# Reshaping a nanobody against a bacterial cofactor biosynthesis protein

The target is a bacterial protein containing a dinitrogenase iron-molybdenum cofactor biosynthesis domain.

Its sequence is: MNPLIAVTSQNRKTVTSHAGLCRKFWLYPIENGMPGERRLVELAKDESFRATPGGLPAALTGITAFISQGMGQGMLMRLQRMGVQGWITAEADPDAAVQAFLRGEASAQPEEHGPEQDHDHEDEDED

The binder, a nanobody, starts as: QVQLQESGGGLVQAGGSLRLSCAASGNISSFFLMGWYRQAPGKEREFVAAIYWNGSTDYADSVKGRFTISRDNAKNTVYLQMNSLKPEDTAVYYCASGLDGYWGQGTQVTVSS

Folding the sequences together gives this model.
């Protein structure tokens, strides 16, 4: 079974700065130790991390790593519980982020209070 | 910096076995993948096997069923068990944290007929 890496990319061109605000992802299968052809997936309208407590949205089934430019500690802990490696990239380009991850670059620090941690929107302000 | 050091290469008769080791100076459990690659004289470097942090493995078709990659996180070491060796397996074998990652200096494997 080939590993599968998700990269947050709401605009389909760059890595999203806050994972909790993202509904579109590039999925990269890893083949022979290298990224294969990526494909775009989008959460179904009734999917969200919030609606899937303790798990992953169906569109992200089978991922082994999850990359964004930002995510909170709560998201990282959820990913860890699911056996998914969370990683925070400084790269803006999704392909570059995957390459940096694969070569073992260090993750950036998590956000203190991500939007997903503090609840909702509709949504009130939160930190 | 992570340093990788391969060992266990040598001369072996066809049909024989060797076990390669790759010792890392850093914590290999933090890498998404560790892999083995090889380069025969006059050829480009080719993928042999990978082990991913979740324990899953991947192999080139030419070695499936004969080679097994494994790791021991406590010893910071990745292994390549090579069975049923063929003269075509003769190459320098490299351990790496990915194609663009950290690389070892290589260990020679020579399979005589």
């Amino acid at each position: 079974m080939n590993p599968l890496i998700a990269v947050t990319s709401q605009n389909r061109k760059t890595v999203t700065s806050h994972a909790g605000l993202c509904r579109k992802f590039w999925l990269y299968p890893i083949e022979n130790g290298m990224p294969g052809e990526r494909r775009l997936v989008e959460l179904a309208k009734d999917e969200s991390f919030r609606a899937t407590p303790g798990g992953l949205p169906a569109a992200l089934t089978g991922i082994t790593a999850f990359i964004s430019q930002g995510m909170g500690q709560g998201m990282l802990m959820r990913l860890q519980r699911m056996g998914v490696q969370g990683w925070i990239t400084a790269e803006a380009d999704p392909d570059a982020a995957v390459q940096a991850f694969l070569r073992g670059e260090a993750s950036a620090q998590p956000e203190e209070h991500g939007p997903e941690q503090d609840h909702d929107h509709e949504d009130e302000d939160e930190d | 910096q992570v340093q990788l050091q391969e060992s266990g290469g040598g001369l072996v008769q066809a049909g024989g076995s060797l076990r390669l080791s790759c010792a890392a100076s850093g914590n290999i459990s933090s890498f998404f993948l560790m892999g083995w690659y090889r380069q025969a004289p006059g050829k480009e470097r080719e993928f042999v096997a990978a082990i991913y942090w979740n324990g899953s493995t991947d192999y080139a078709d030419s070695v499936k069923g004969r080679f097994t990659i494994s790791r021991d996180n406590a010893k910071n070491t990745v292994y390549l068990q090579m069975n049923s060796l063929k003269p075509e397996d003769t190459a320098v074998y490299y351990c790496a944290s990915g194609l663009d990652g950290y690389w070892g200096q290589g260990t020679q494997v020579t399979v005589s007929s």

The site spans the target's N-terminus, the loop region from Ile30 to Pro35, strand residues including Ile5 and Ala65, and the helix around Gln99 to Arg103. Numbering is sequential along each chain and follows no antibody scheme.

All structures and binding effects here are computed rather than measured, and may be mistaken. Each step makes substitutions in the template, the best design so far. We begin with one that has no reliably modelled position on the target.

## Tyr52→Glu

The binder's Tyr52, in CDR2, has no dependable contacts yet. What is glutamate here likely to do to binding?

Likely diminish it. An acid replaces an aromatic ring, but the placement remains uncertain, so no contact explains the decline.

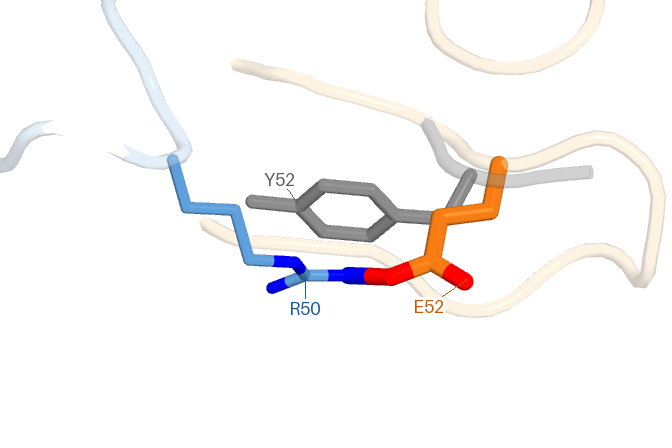
Tyr52→Glu near target Arg50, with the old side chain gray, the new one orange and target residues blue. Each close-up shows one of several predicted models, with close polar atoms joined by dashes; the text follows the consensus of the predictions, so the two can differ.

## Asp58→Thr

The binder's Asp58, also in CDR2, likewise has no known partner. Does threonine make the nanobody bind better?

No, it is predicted to bind worse. A negative charge is gone, but without a trustworthy pose we cannot say why that matters.

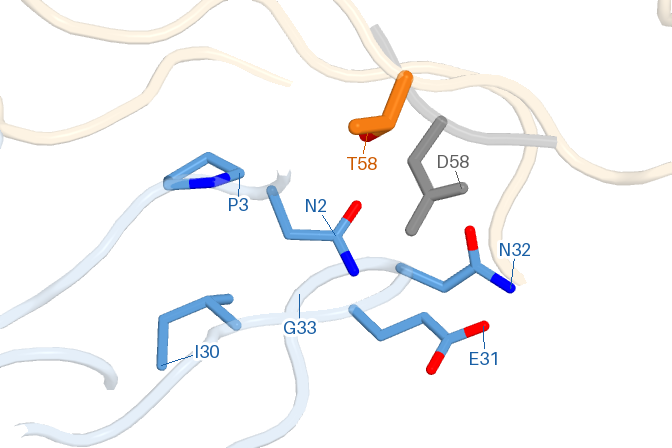
Asp58→Thr with target Asn2, Pro3 and Ile30 to Gly33.

## Trp53→Tyr/Asp100→Gly/Tyr102→Phe

Binder Trp53 lies in CDR2, and Asp100 and Tyr102 in CDR3, all without established contacts. Is this variant an improvement?

No, predicted binding is about the same. Trimming these side chains leaves the pose unresolved, and we keep the template.

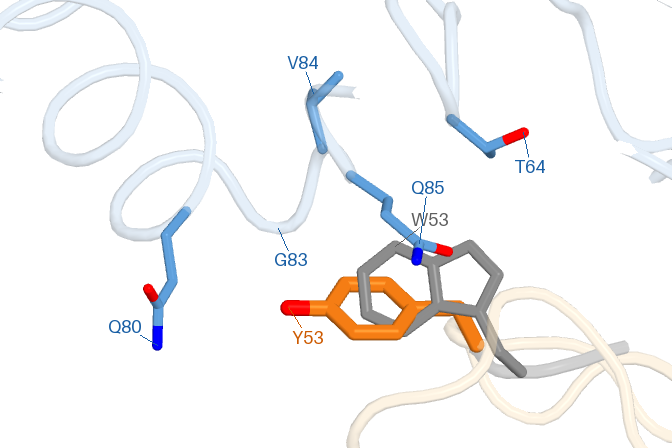
Trp53→Tyr with target Thr64, Gln80 and Gly83 to Gln85.

## Tyr52→Arg

Suppose the binder's Tyr52, still without known partners, becomes arginine. Which way would binding move?

Downward, most likely, and again no clear pose emerges. Both charges have now fared worse than tyrosine, suggesting a preference for an uncharged side chain.

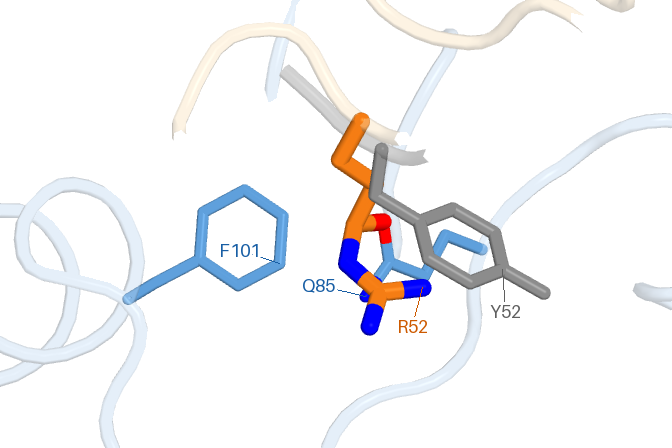
Tyr52→Arg with target Gln85 and Phe101.

## Gly101→Lys

The binder's Gly101 sits in CDR3 with no defined contacts. What happens to binding when it becomes lysine?

Predicted binding improves greatly, and this becomes the template. The nanobody now has a credible pose, yet Lys101 makes no lasting contact with the target. The effect may be indirect: glycine is very flexible, and replacing it could restrict the loop to a useful shape.

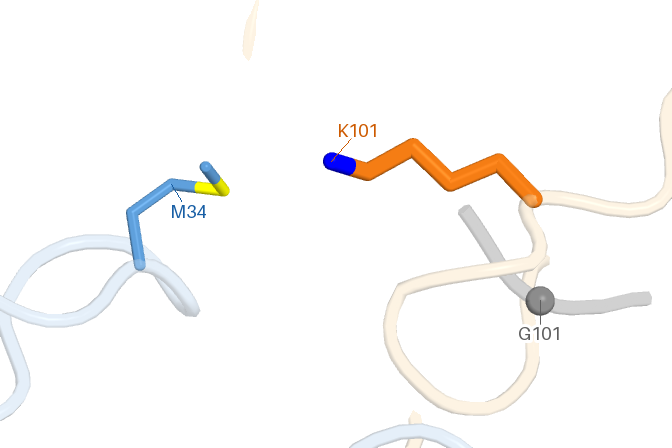
Gly101→Lys, overlaid on the new pose, with target Met34.

## Tyr52→Leu/Trp53→Leu/Gly98→Asp

Binder Tyr52 now rests on target Pro3 and Ile30 and hydrogen-bonds to the target's Gly33 backbone. Binder Trp53 lies against target Gly83 to Gln85, while Gly98, in CDR3, grazes target Leu102 and Arg103. What are these substitutions likely to do?

Likely diminish binding sharply. The pose becomes unreliable. Losing broad rings could cost packing, and aspartate may crowd the target's helix, but we cannot separate these effects.

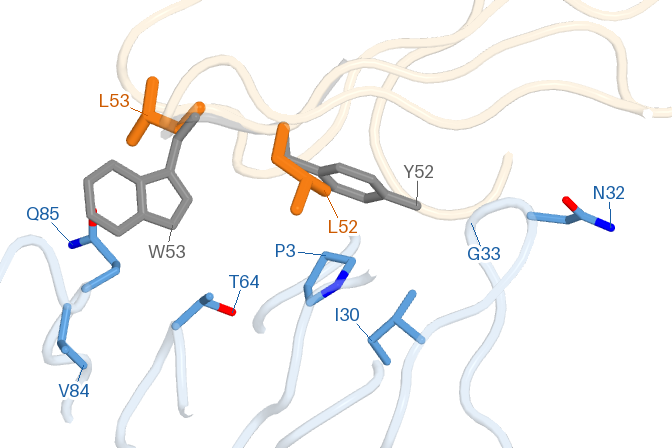
Tyr52→Leu/Trp53→Leu, overlaid on the template's pose, with target Pro3, Ile30, Gly33, Val84 and Gln85.

## Phe32→Tyr/Thr57→Tyr/Leu99→Tyr

The binder's Phe32 (CDR1) meets target Phe101, its Thr57 (CDR2) brushes target Met1, and its Leu99 (CDR3) nestles against target Met34, Gln99 and Leu102. Do three tyrosines make it bind better?

No, predicted binding stays about the same, and the template stands. Tyr32 adds target Gly104, while Tyr57 finds no regular partner. Tyr99 extends to target Pro35 and Arg103, with a hydrogen bond to Gln99 and a backbone one to Leu102. More contact need not mean a better design.

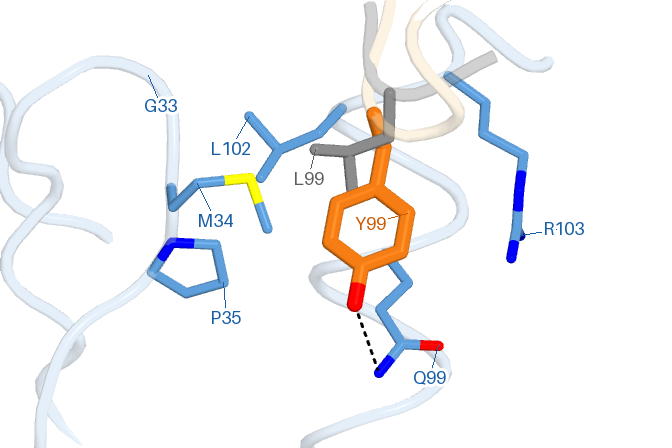
Leu99→Tyr with target Met34, Pro35, Gln99, Leu102 and Arg103.

## Phe31→Tyr/Leu33→Ile/Tyr59→Asp

In the binder's CDR1, Phe31 leans on target Gly104 and Leu33 on target Gly33. Its Tyr59, in CDR2, only skims target Asn32. Does this variant improve matters?

No, it is predicted to be neither better nor worse, so we leave it. Tyr31 merely brushes target Arg103, Ile33 adds packing with target Leu102, and Asp59 still skims target Asn32. Small gains and losses may cancel.

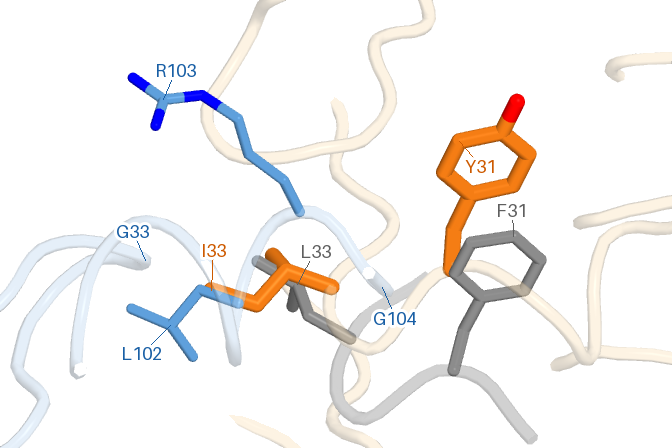
Phe31→Tyr/Leu33→Ile with target Gly33 and Leu102 to Gly104.

## Tyr52→His

Binder Tyr52 covers target Pro3 and Ile30 and bonds to the target's Gly33 backbone. If the template acquires histidine here, which way would binding move?

Steeply downward, most likely, and the pose is no longer dependable. Histidine is aromatic, but shorter and more polar. As with glutamate and arginine, it may be a poor substitute for tyrosine's broad ring on this nonpolar patch.

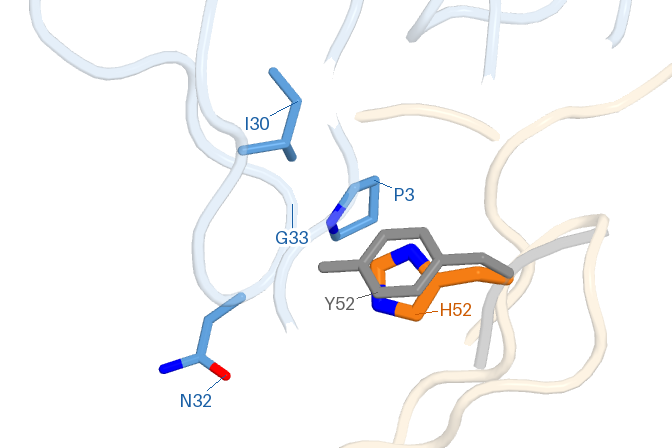
Tyr52→His with target Pro3, Ile30, Asn32 and Gly33.

## Phe31→Val/Phe32→Trp/Asp58→Ser

Binder Phe31 and Phe32 contact target Gly104 and Phe101 respectively, and binder Asp58 hydrogen-bonds to the target's Asn32 backbone. What happens with all three replaced?

Binding probably deteriorates. Trp32 spreads onto target Gln85, Trp87 and Gly104, but Val31 loses regular contact and Ser58 only grazes target Asn32 and Gly33. The lost bond may contribute, since threonine at 58 also fared worse, though this step cannot isolate it.

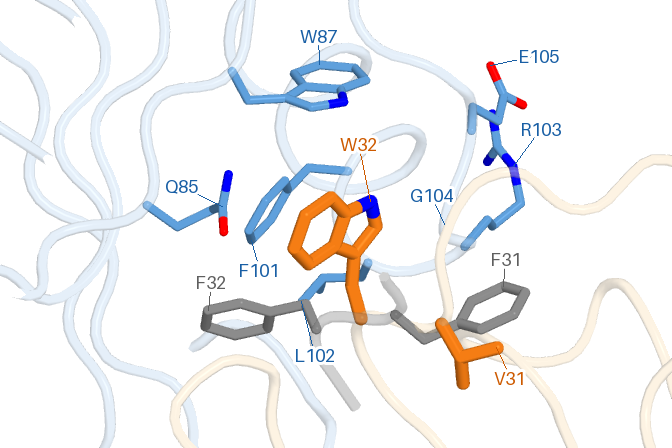
Phe31→Val/Phe32→Trp with target Gln85, Trp87, Phe101 and Gly104.

## Phe31→Leu/Met34→Thr/Leu99→Lys

Binder Phe31 rests on target Gly104, and binder Leu99 on target Met34, Gln99 and Leu102. The binder's own Met34, in CDR1, has no consistent contact. What is this trio likely to do to binding?

Likely enhance it, and all three enter the template. Leu31 lightly touches target Leu102 to Gly104, Lys99 brushes target Met34 and Gln99, and Thr34 stays out of contact.

The larger change is a shift in pose. Binder Gln1 now packs and hydrogen-bonds with target Arg103, and binder Val2 bonds to that arginine backbone to backbone. CDR2 gives up its bonds to target Gly33 and Asn32 and its packing on target Gln85. The new N-terminal anchor may outweigh those losses, but no single substitution can take the credit.

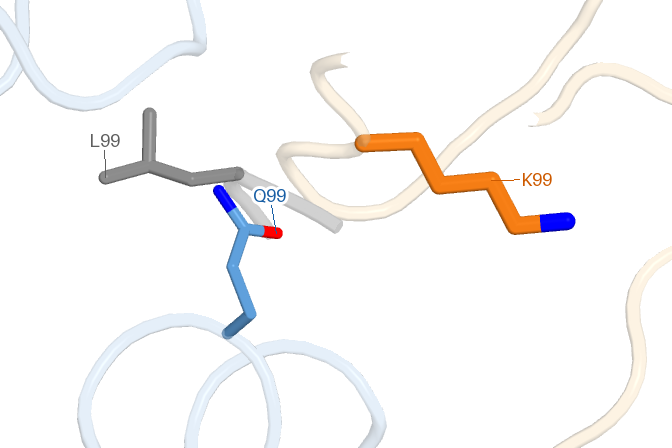
Leu99→Lys, overlaid on the new pose, with target Gln99.

## Ser56→Ala

The binder's Ser56, in CDR2, has no persistent partner. Does removing its hydroxyl make the nanobody bind better?

Yes, predicted binding goes up, and Ala56 joins the template. It packs against target Met1, as binder Tyr52 now does too, and the backbone of binder Lys99 gains a hydrogen bond to target Gln99. A methyl group plausibly suits methionine's nonpolar side chain better than a hydroxyl does.

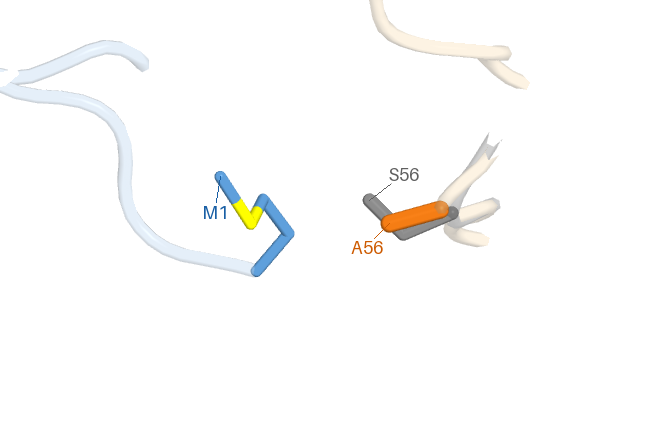
Ser56→Ala with target Met1.

## Gly98→Ala

Binder Gly98 lies in light contact with target Gly33, Met34 and Leu102. Is an added methyl group an improvement here?

No, it is a large predicted regression. Ala98 packs on target Leu102, but binder Tyr52 and Ala56 both lose target Met1. Perhaps even a methyl props the surfaces apart, or the loop needs a backbone shape that glycine adopts most easily.

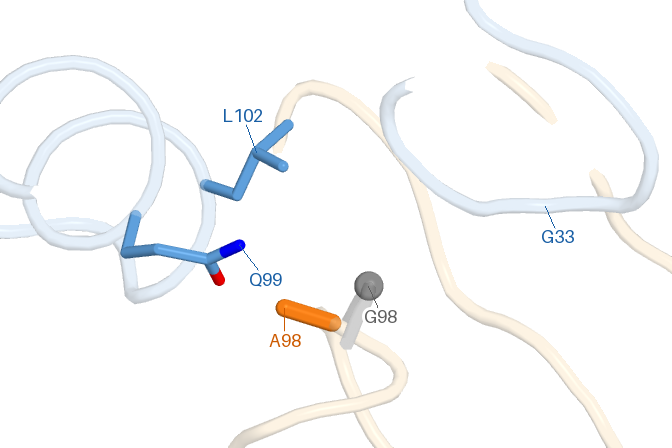
Gly98→Ala with target Gly33, Gln99 and Leu102.

## Ser97→Val/Gly98→Ile/Asp100→Trp

In the binder's CDR3, Ser97 hydrogen-bonds to the target's Leu102 backbone, Gly98 grazes target Gly33, Met34 and Leu102, and Asp100 brushes target Gln99 and Arg103. Which way would bulkier, hydrophobic residues move binding?

Far downward, most likely, with no reliable pose remaining. Valine cannot make serine's side-chain bond, and isoleucine is larger than the alanine already disfavored at 98. Either could contribute, as could the tryptophan.

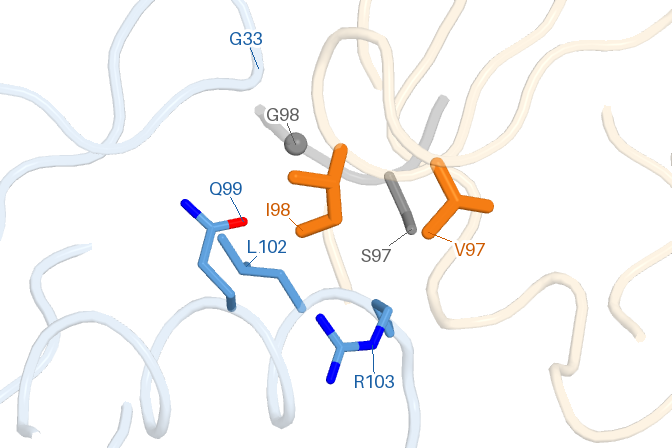
Ser97→Val/Gly98→Ile with target Gly33, Gln99, Leu102 and Arg103.

## Tyr59→Arg

Binder Tyr59 now has no steady hold on the target. What happens to binding when it becomes arginine?

It probably deteriorates badly. Arg59 just reaches target Asn32, and the pose shifts. Binder Tyr52 regains target Ile30 and Gly33, but binder Gln1 and Val2 release target Arg103. Losing that anchor may be the cost, though arginine's faint contact does not explain the movement.

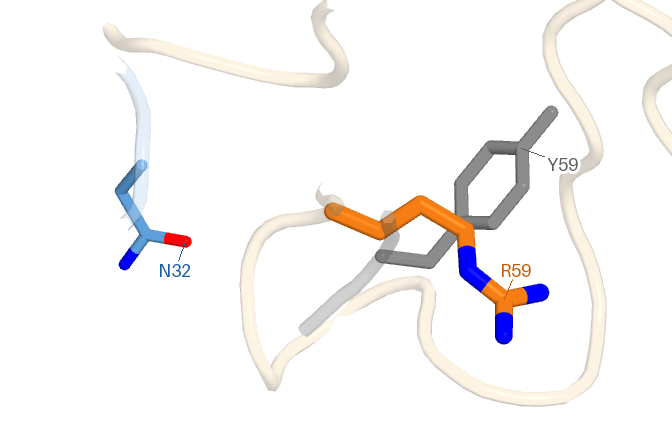
Tyr59→Arg with target Asn32.

## Leu31→Tyr

Binder Leu31 sits lightly against target Leu102, Arg103 and Gly104. What is tyrosine likely to do to binding?

Likely diminish it greatly. Tyr31 holds no contact and the nanobody moves, bringing its Tyr52 to target Ile30 and its Trp53 to target Ile5 and the Thr64 backbone. The anchor on target Arg103 is lost again. Tyr31 was tolerated in a combination on an earlier template, so its bulk may conflict specifically with the newer pose.

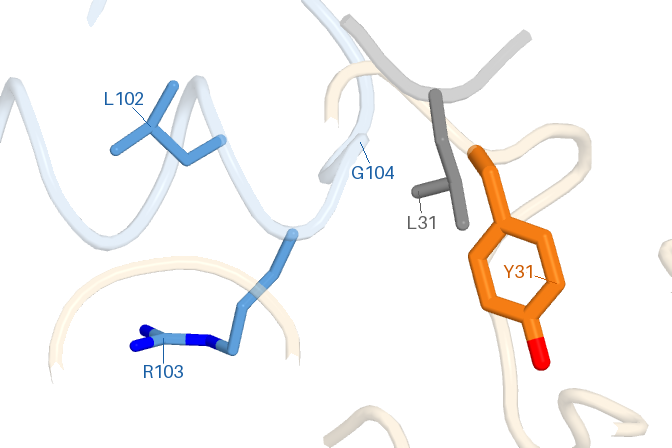
Leu31→Tyr with target Leu102, Arg103 and Gly104.

## Ala56→Ser/Lys99→Tyr/Asp100→Arg

Binder Ala56 rests on target Met1. Binder Lys99 lies against target Met34 and bonds through its backbone to target Gln99, while binder Asp100 skims target Gln99 and Arg103. Do these substitutions make it bind better?

No, it is predicted to bind worse. Ser56 only brushes target Met1 and Pro3, Tyr99 covers target Met34, Pro35, Gln99, Leu102 and Arg103, and Arg100 meets target Met34. The pose shifts, restoring binder Tyr52's bond to target Gly33 but breaking the N-terminal hold on target Arg103. That loss and the return to serine may outweigh the added packing.

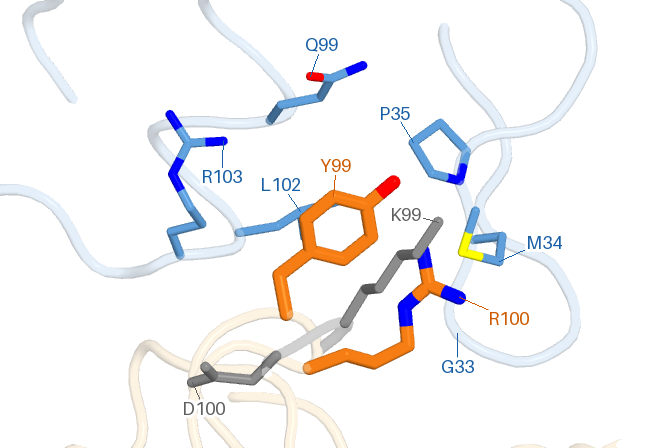
Lys99→Tyr/Asp100→Arg with target Met34, Pro35, Gln99, Leu102 and Arg103.

## What this target wants from a binder

The best design carries Phe31→Leu/Met34→Thr/Ser56→Ala/Leu99→Lys/Gly101→Lys. It is predicted to bind far better than the start, with a confidently modelled interface.

Its sequence is: QVQLQESGGGLVQAGGSLRLSCAASGNISSLFLTGWYRQAPGKEREFVAAIYWNGATDYADSVKGRFTISRDNAKNTVYLQMNSLKPEDTAVYYCASGKDKYWGQGTQVTVSS

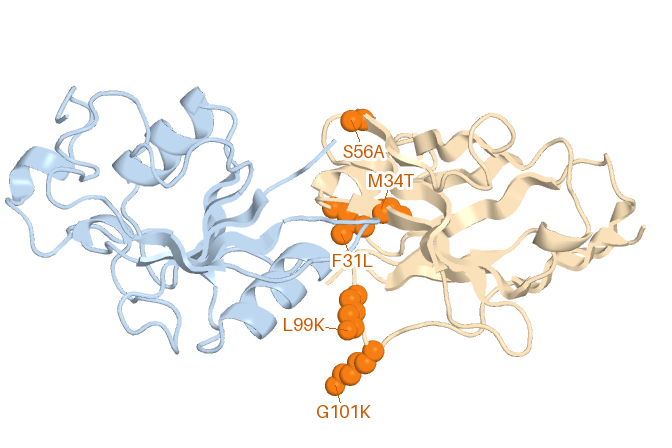
The whole final complex, with the target pale blue, the binder pale orange and the substituted side chains as orange spheres.

The predictions favor nonpolar cover for the target's N-terminus. Binder Tyr52, Trp53, Asn54 and Ala56 gather around target Met1, whose backbone bonds to binder Asp58. Nearby, binder Phe32 lies across target Pro3, Ile5, Thr64, Ala65, Phe101 and Leu102, and binder Leu33 bridges target Gly33 and Leu102.

At the target's helix, they favor hydrogen bonds: binder Gln1 and Val2 to Arg103, binder Ser97 to the Leu102 backbone, and the backbone of binder Lys99 to Gln99. The target's loop is held largely by the framework. Binder Phe47 meets its Asn32, binder Tyr37 bonds to its Gly33, and binder Tyr37, Lys99 and Trp103 surround its Met34.

For the binder, then, the predictions favor tyrosine at 52, alanine at 56, aspartate at 58, glycine at 98 and lysine at 101, although that lysine has no steady target contact. They disfavor charge or histidine at 52, a side chain at 98 and, in this pose, tyrosine at 31 or arginine at 59. Extra packing is not worth pursuing where it costs the hold on the target's Met1 or Arg103.